Swaps in a nanobody against a Luteibacter yeojuensis antitoxin protein

The starting design was a 126-residue nanobody set against a mostly helical site on the Xre/MbcA/ParS-like toxin-binding domain-containing antitoxin protein of Luteibacter yeojuensis. All structures and binding outcomes here were predicted computationally, and none was measured.

Target: MDMLAVLDQASRIDPDRGRVYRWYADDPIAGLGDRTAADLVRAGETSRLLALLREIEAAERSARHVRGK

Starting design: EVQLLESGGGLVQAGDSLRLSCAASGRSLDNYNIGWFRQAPGKEREFVAAIKPSRGTTYYADSVKGRFTISRDNAKNTVYLQMNSLKPEDTAIYYCAAIVILRSSDLRDPDEYLYWGQGTQVTVSS

Co-folded model of the target and the binder:
């Protein structure tokens, strides 16, 4: 459940499900202590991760609107 | 919104070194890949180097490998490009650029980057 919520939110940033799944499992997140998304979910920190992803999505949507991308 | 400001450019002799800085404001770079690109007069913007936000994974154009080093200091919200053994062919305006994590499938492609600095001039005389 928590993993699926994270994957769904991440997919709003990058629609490639394969890249999103690899990111979830393998990519450390510097701002969250170099832990992967999977680590954060395992540690019960899903809400912090979702908040970060929503912030990123909002900033990217605004930037794309201005630049047309 | 991320705002990027390059500094450290100048006029140097062939063989000299320079260090460029890309200072970010508005947001932490913890969640951004940073690339350096350069554009010489009459040429298209070309990839120089890129760095991921964690574990220091770096990428370089073949023309600068062994001479240039990209690094980041997340506490200072700044990315550096150390340029050694400069050649006249390195003369260009150098730009830093940022793209959010997850959308980093091709860090070498300038069209992938949404945020750009104004650039800093590097001129290498022979």
């Amino acid at each position: 459940m928590d993993m699926l919520a994270v994957l769904d939110q991440a997919s709003r940033i990058d629609p490639d499900r394969g890249r999103v799944y690899r990111w979830y499992a393998d990519d450390p997140i510097a701002g969250l202590g170099d832990r992967t998304a999977a680590d954060l979910v395992r540690a019960g920190e899903t809400s912090r991760l979702l908040a970060l992803l929503r912030e990123i999505e909002a900033a990217e949507r605004s930037a794309r609107h201005v630049r047309g991308k | 919104e991320v705002q990027l400001l390059e500094s450290g450019g100048g006029l140097v002799q062939a063989g000299d070194s320079l260090r460029l800085s890309c200072a970010a404001s508005g947001r932490s770079l913890d969640n951004y890949n940073i690339g350096w690109f350069r554009q010489a007069p009459g040429k298209e913007r070309e990839f120089v180097a890129a760095i991921k936000p964690s574990r220091g994974t770096t990428y370089y154009a073949d023309s600068v490998k062994g001479r240039f080093t990209i690094s980041r200091d997340n506490a200072k919200n700044t990315v550096y490009l150390q340029m050694n053994s400069l050649k006249p062919e390195d003369t260009a305006i150098y730009y830093c650029a940022a793209i959010v994590i997850l959308r980093s499938s091709d860090l070498r492609d300038p069209d992938e980057y949404l945020y750009w600095g104004q650039g800093t001039q590097v001129t290498v005389s022979s």

Residues are numbered sequentially along each chain, not by an antibody scheme, and swaps always refer to the binder. CDR3 lay across the target's helices, from Ala10, Ile13 and Trp23 to Ile56, Glu60 and Ala63. CDR2 met the target loop around Pro28 and Ala30, while CDR1 reached the target's Gly31, Leu52, Glu55 and Ile56.

The first variant, Leu102Asn, replaced a CDR3 leucine that rested against the target's Ala10, Ile13 and Trp23. Predicted binding was much weaker than for the starting design, and no reliable pose emerged. A small polar amide was probably a poor substitute for leucine among these nonpolar side chains.

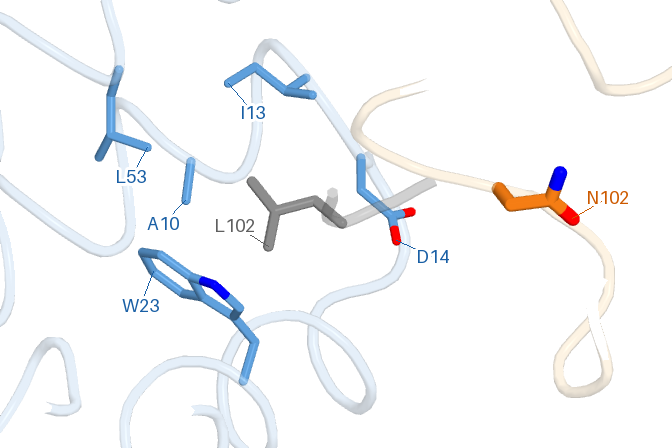
Leu102Asn laid onto the earlier pose near the target's Ala10, Ile13 and Trp23, with the old side chain gray, the new one orange and target residues blue. Only one of the repeated predictions is pictured each time, with dashes for its possible hydrogen bonds; a bond that most other predictions lack is treated as absent in the text.

Arg27Lys and Ser54Arg came together. In CDR1, Arg27 formed a salt bridge with the target's Glu55; in CDR2, Ser54 touched the target's Pro28 and Ala30 and hydrogen-bonded to its Asp34. The computed verdict was unfavorable, and the binder could not be placed with confidence. Arginine may have been too bulky against the loop, though the two swaps could not be separated.

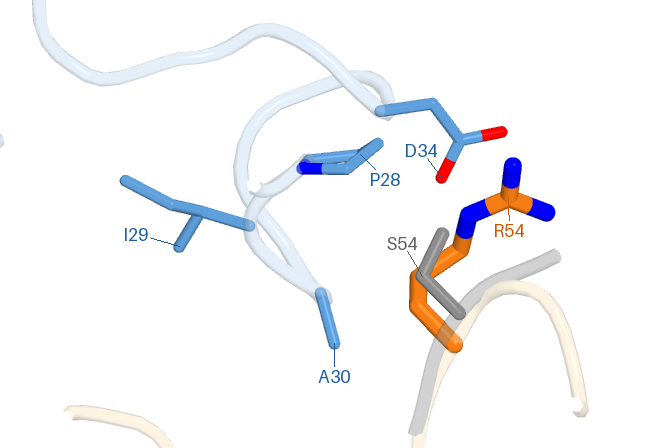
Ser54Arg beside the target's Pro28, Ala30 and Asp34.

Arg103Tyr changed a CDR3 arginine that lay against the target's Ile13, hydrogen-bonded to its backbone and sat close to the like-charged Arg64. Modeling suggested that the binder lost affinity, and its pose became uncertain. Arginine's reach and hydrogen bonding may have been worth more than any relief from charge repulsion.

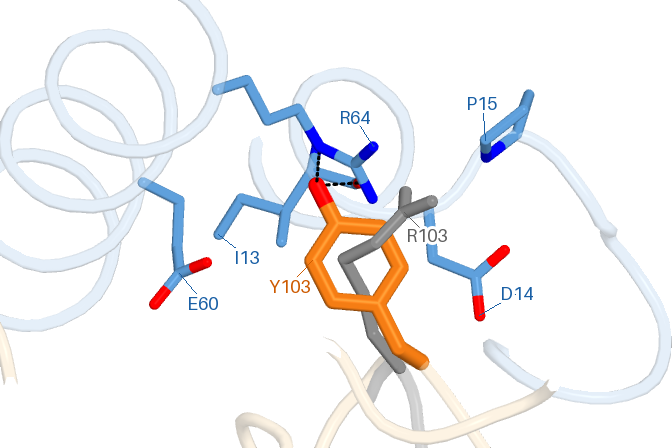
Arg103Tyr near the target's Ile13, Asp14, Glu60 and Arg64.

Asp30Glu lengthened a CDR1 side chain that touched the target's Gly31. Predicted binding was essentially unchanged, and the swap was not kept. Glutamate made the same contact with the same charge, so the extra length apparently offered little.

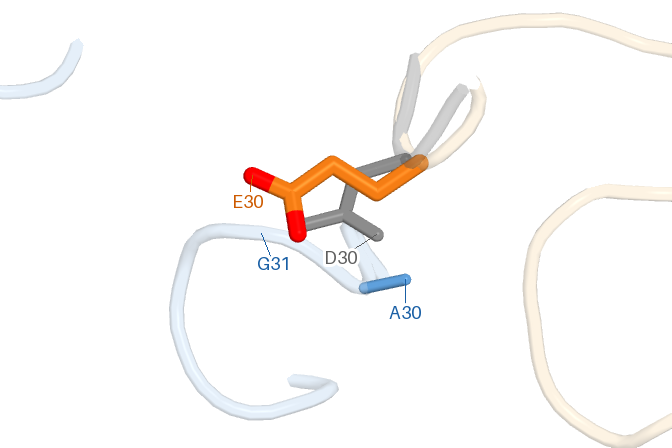
Asp30Glu next to the target's Ala30 and Gly31.

Val100Asn altered a CDR3 valine that sat on the target's Ile56 and Glu60. The prediction was favorable, and this became the best design so far. Asparagine kept both contacts and added a hydrogen bond to Glu60, plausibly suiting a spot where nonpolar surface met a carboxylate. The binder's Ile101 and Leu102 also gained contacts with the target's Ile29 and Leu53, respectively, and its Glu1 hydrogen-bonded to the target's Ser62.

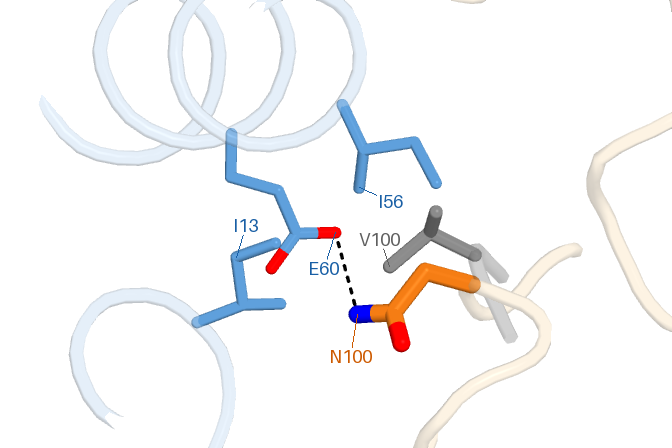
Val100Asn with the target's Ile13, Ile56 and Glu60.

Asn31His and Tyr115Trp were tried as a pair. Asn31 in CDR1 touched the target's Leu52 and Ile56, while Tyr115 in CDR3 rested on the target's Ala63 and hydrogen-bonded to Glu60 and the backbone of Ala59 and Glu60. The model indicated a loss of affinity. Histidine contacted the target's Gly31 and Leu52 but left Ile56, and tryptophan lay against the helix without tyrosine's hydrogen bonds. The binder's Arg103 also lost a salt bridge to the target's Asp14. Either swap could have been responsible.

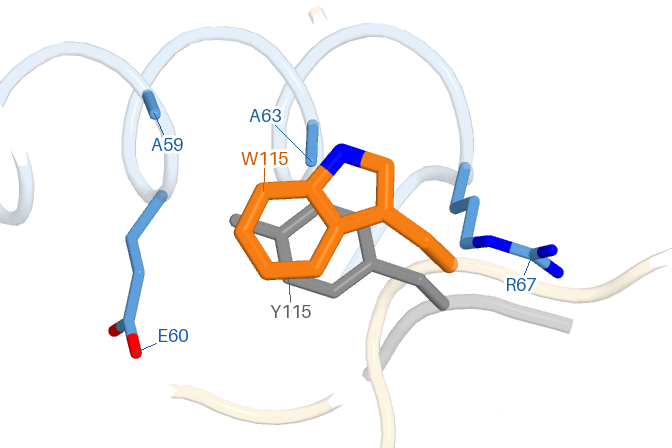
Tyr115Trp along the target's Ala59, Glu60, Ala63 and Arg67.

Leu102Gln returned to the leucine that now touched the target's Ala10, Ile13, Trp23 and Leu53. Computed binding fell far below that of the best design so far, with no dependable pose. Glutamine is longer than asparagine yet fared badly too, suggesting that this pocket disfavored a polar amide at either length.

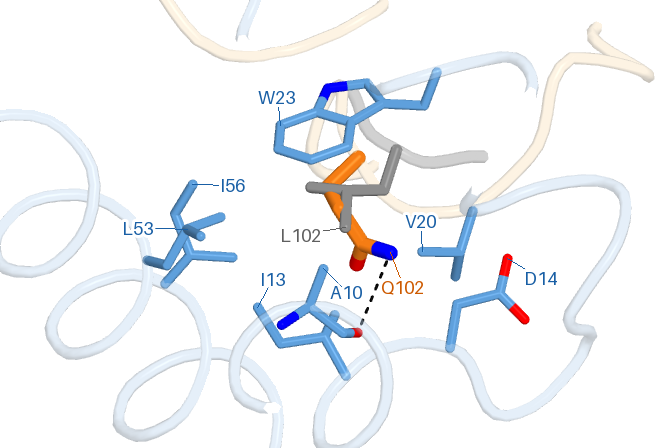
Leu102Gln among the target's Ala10, Ile13, Trp23 and Leu53.

Tyr113Ser removed a CDR3 ring that only grazed the target's Arg67. The predicted verdict was unfavorable. Serine made a backbone hydrogen bond to Arg67, but contacts changed well away from it: the binder's Arg27 and Asn31 left the target's Ala59 and Ile56, while Ser54 and Arg103 found new polar partners. The tyrosine may have supported the shape of CDR3, although the contacts did not settle this.

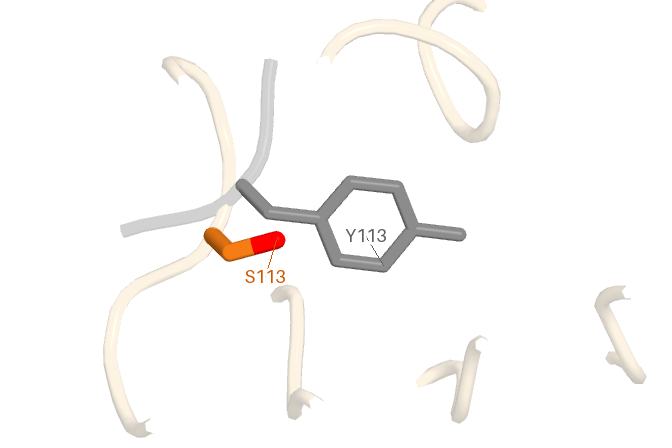
Tyr113Ser, with no target residue near enough to be drawn.

Ser54Met replaced the CDR2 serine, which at this point touched the target's Pro28 and Ala30 and hydrogen-bonded to the Pro28 backbone. Modeling suggested a large loss of affinity and gave no trustworthy pose. A long side chain probably did not fit where the two loops came so close.

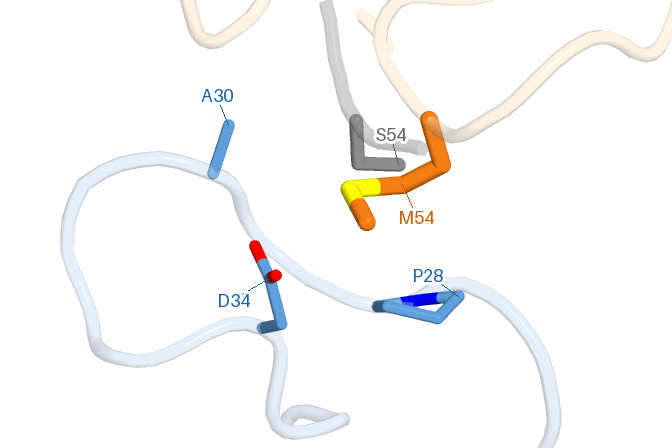
Ser54Met facing the target's Pro28, Ala30 and Asp34.

Leu102Phe put an aromatic ring in place of the leucine held by the target's Ala10, Ile13, Trp23 and Leu53. Predicted binding weakened sharply, and the binder again lacked a reliable placement. Nonpolar character alone was evidently insufficient, and the pocket seemed to require leucine's size and shape as well.

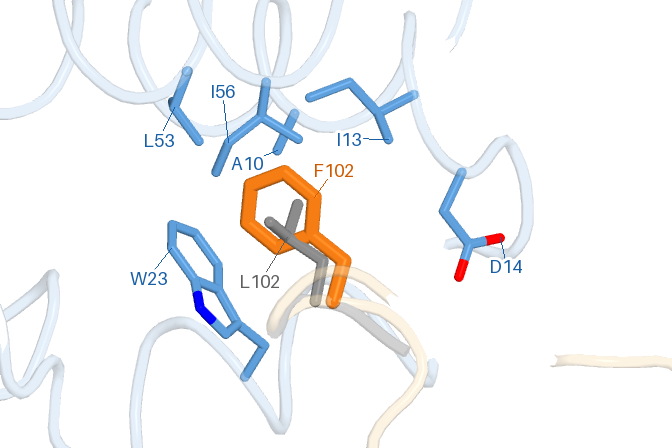
Leu102Phe surrounded by the target's Ala10, Ile13, Trp23 and Leu53.

Arg27Val shortened the CDR1 arginine, which by now lay against the target's Ala59 without its original salt bridge. The computed verdict was favorable, and the swap was carried forward. Valine only brushed Ala59, but the binder's Tyr32 gained a hydrogen bond to the target's Glu60, and Tyr115 packed against that glutamate. A few other contacts were lost, including the hydrogen bond from the binder's Ser104 to the target's Asp27. Removing a long, unpaired side chain may have let CDR1 settle better.

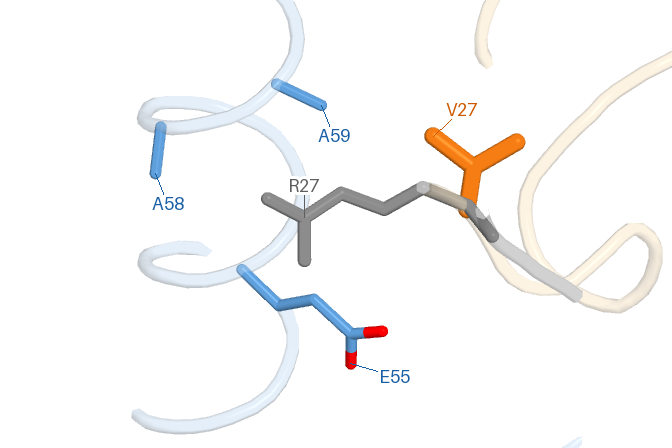
Arg27Val near the target's Glu55, Ala58 and Ala59.

Ile34Met and Ser54Ala were combined. Ile34 in CDR1 had no steady contact with the target, and Ser54 rested on the target's Pro28 and Ala30. Modeling suggested a gain in affinity, and both swaps were kept. Methionine likewise made no steady contact, while alanine preserved serine's two. A methyl group plausibly suited this tight, nonpolar spot, but methionine might have helped from within the fold, so neither could be credited alone.

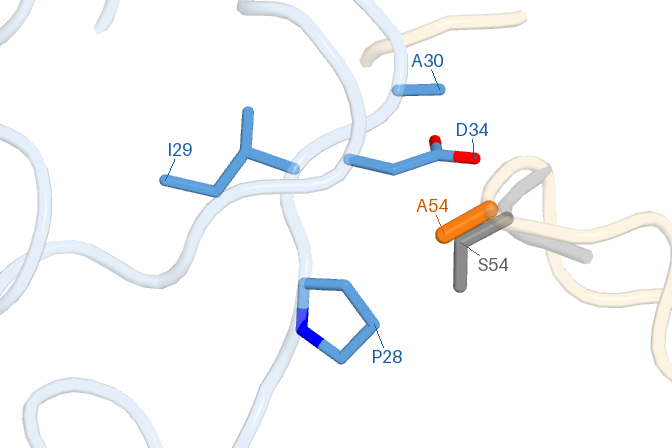
Ser54Ala against the target's Pro28 and Ala30.

Asp106Leu changed a CDR3 aspartate that had no lasting contact with the target. Predicted binding improved, making this the best design so far. Leucine packed against the target's Arg19, probably using the nonpolar stretch of that side chain. The binder's Asn100 regained its hydrogen bond and packing with the target's Glu60 as Tyr115 gave up its own, and Ile101 touched the target's Ile56 again.

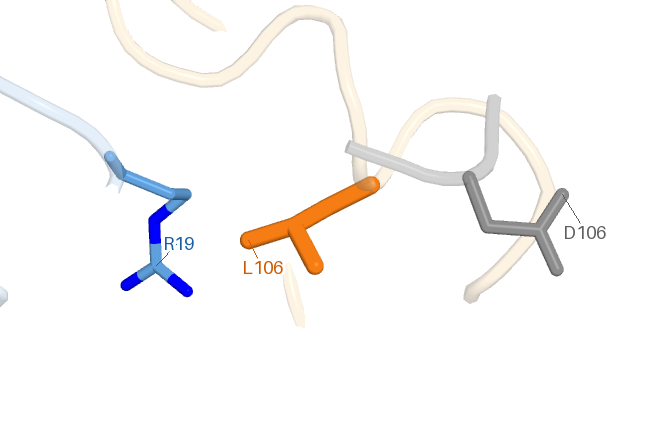
Asp106Leu beside the target's Arg19.

Ser28Gly removed a CDR1 side chain that scarcely reached the target's Glu55. The predicted effect was neutral, and serine stayed. Glycine made no steady contact, and although the binder's Tyr115 recovered a hydrogen bond to the target's Glu60, the position seemed to matter little.

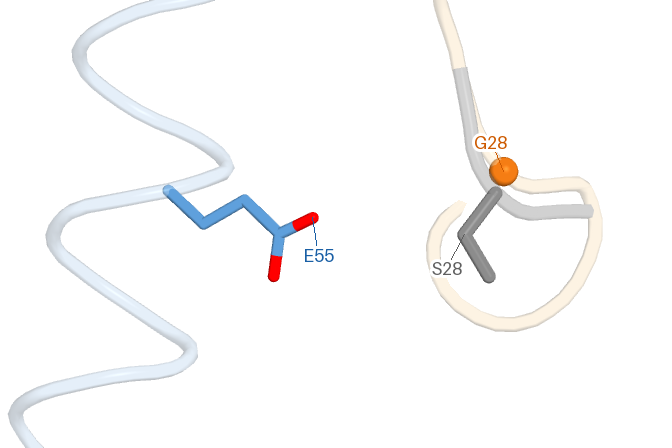
Ser28Gly near the target's Glu55.

Ser104Gly did the same to a CDR3 serine in marginal contact with the target's Asp27. In the model the binder retained about the same affinity, and the swap was not adopted. That contact vanished while the binder's Pro53 gained one with the target's Ala30, suggesting that the serine had contributed little.

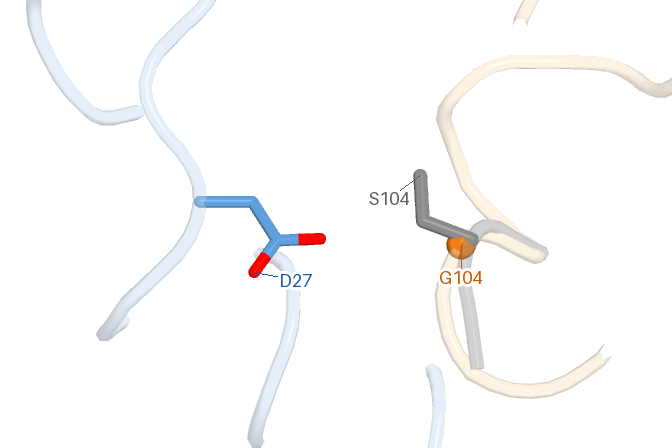
Ser104Gly near the target's Asp27.

Arg103Pro was paired with Tyr115Phe. Arg103 now formed a salt bridge with the target's Asp14, despite the nearby Arg19 and Arg64, and Tyr115 touched the target's Ala63 and hydrogen-bonded to the Ala59 backbone. Predicted binding was much weaker. Proline only skimmed Asp14 and Arg19, phenylalanine lay on Glu60 and Ala63 without the hydrogen bond, and the binder's Ile101 left the target's Ile56. The lost polar links and proline's constraint on the loop were all plausible causes, and their shares remained unknown.

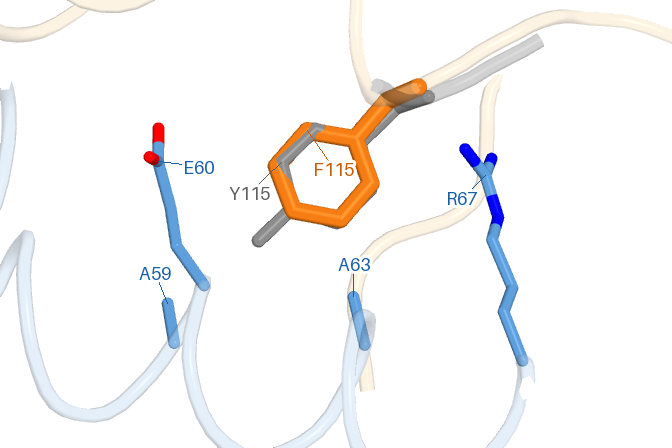
Tyr115Phe along the target's Ala59, Glu60, Ala63 and Arg67.

Ala54Phe enlarged the CDR2 alanine that sat on the target's Pro28 and Ala30. The computed verdict was unfavorable. The ring touched the target's Pro28 and Asp34 but left Ala30, and the binder's Arg55 lost its contact with Pro28. Although Tyr115 regained contacts with the target's Glu60, the added bulk probably pushed CDR2 out of place.

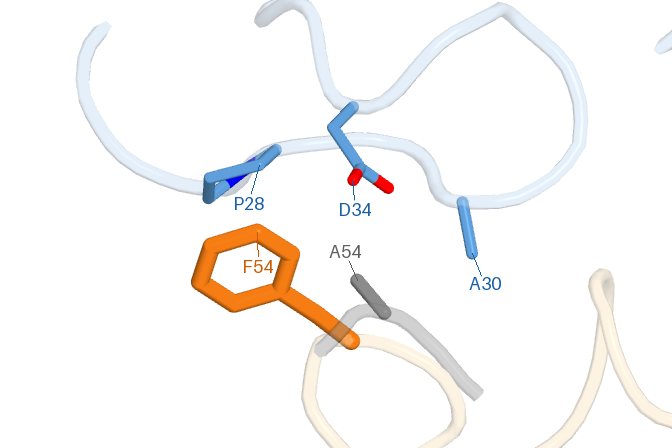
Ala54Phe with the target's Pro28, Ala30 and Asp34.

The best design overall carried Arg27Val, Ile34Met, Ser54Ala, Val100Asn and Asp106Leu. It was predicted to bind far better than the starting design, and its interface was modeled with confidence.

Final design: EVQLLESGGGLVQAGDSLRLSCAASGVSLDNYNMGWFRQAPGKEREFVAAIKPARGTTYYADSVKGRFTISRDNAKNTVYLQMNSLKPEDTAIYYCAAINILRSSLLRDPDEYLYWGQGTQVTVSS

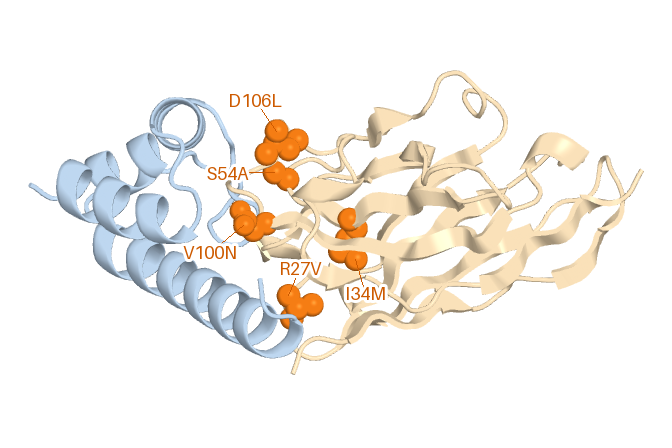
The whole final complex, with the target pale blue, the binder pale orange and side chains that differ from the start as orange spheres.

Above all, the predictions favored leucine at binder position 102, in the target pocket of Ala10, Ile13, Trp23 and Leu53. They also favored asparagine at 100 to hydrogen-bond with the target's Glu60, leucine at 106 against its Arg19, arginine at 103 near its Asp14, a small residue at 54 against its Pro28 and Ala30, and valine over arginine at 27. Tyrosine was preferred to serine at 113 and appeared worth keeping at 115, though that position was never changed alone. Binder positions 28, 30 and 104 tolerated the modest swaps tried. The predictions argued against amides or an aromatic ring at 102, bulk at 54, and giving up the arginine at 103.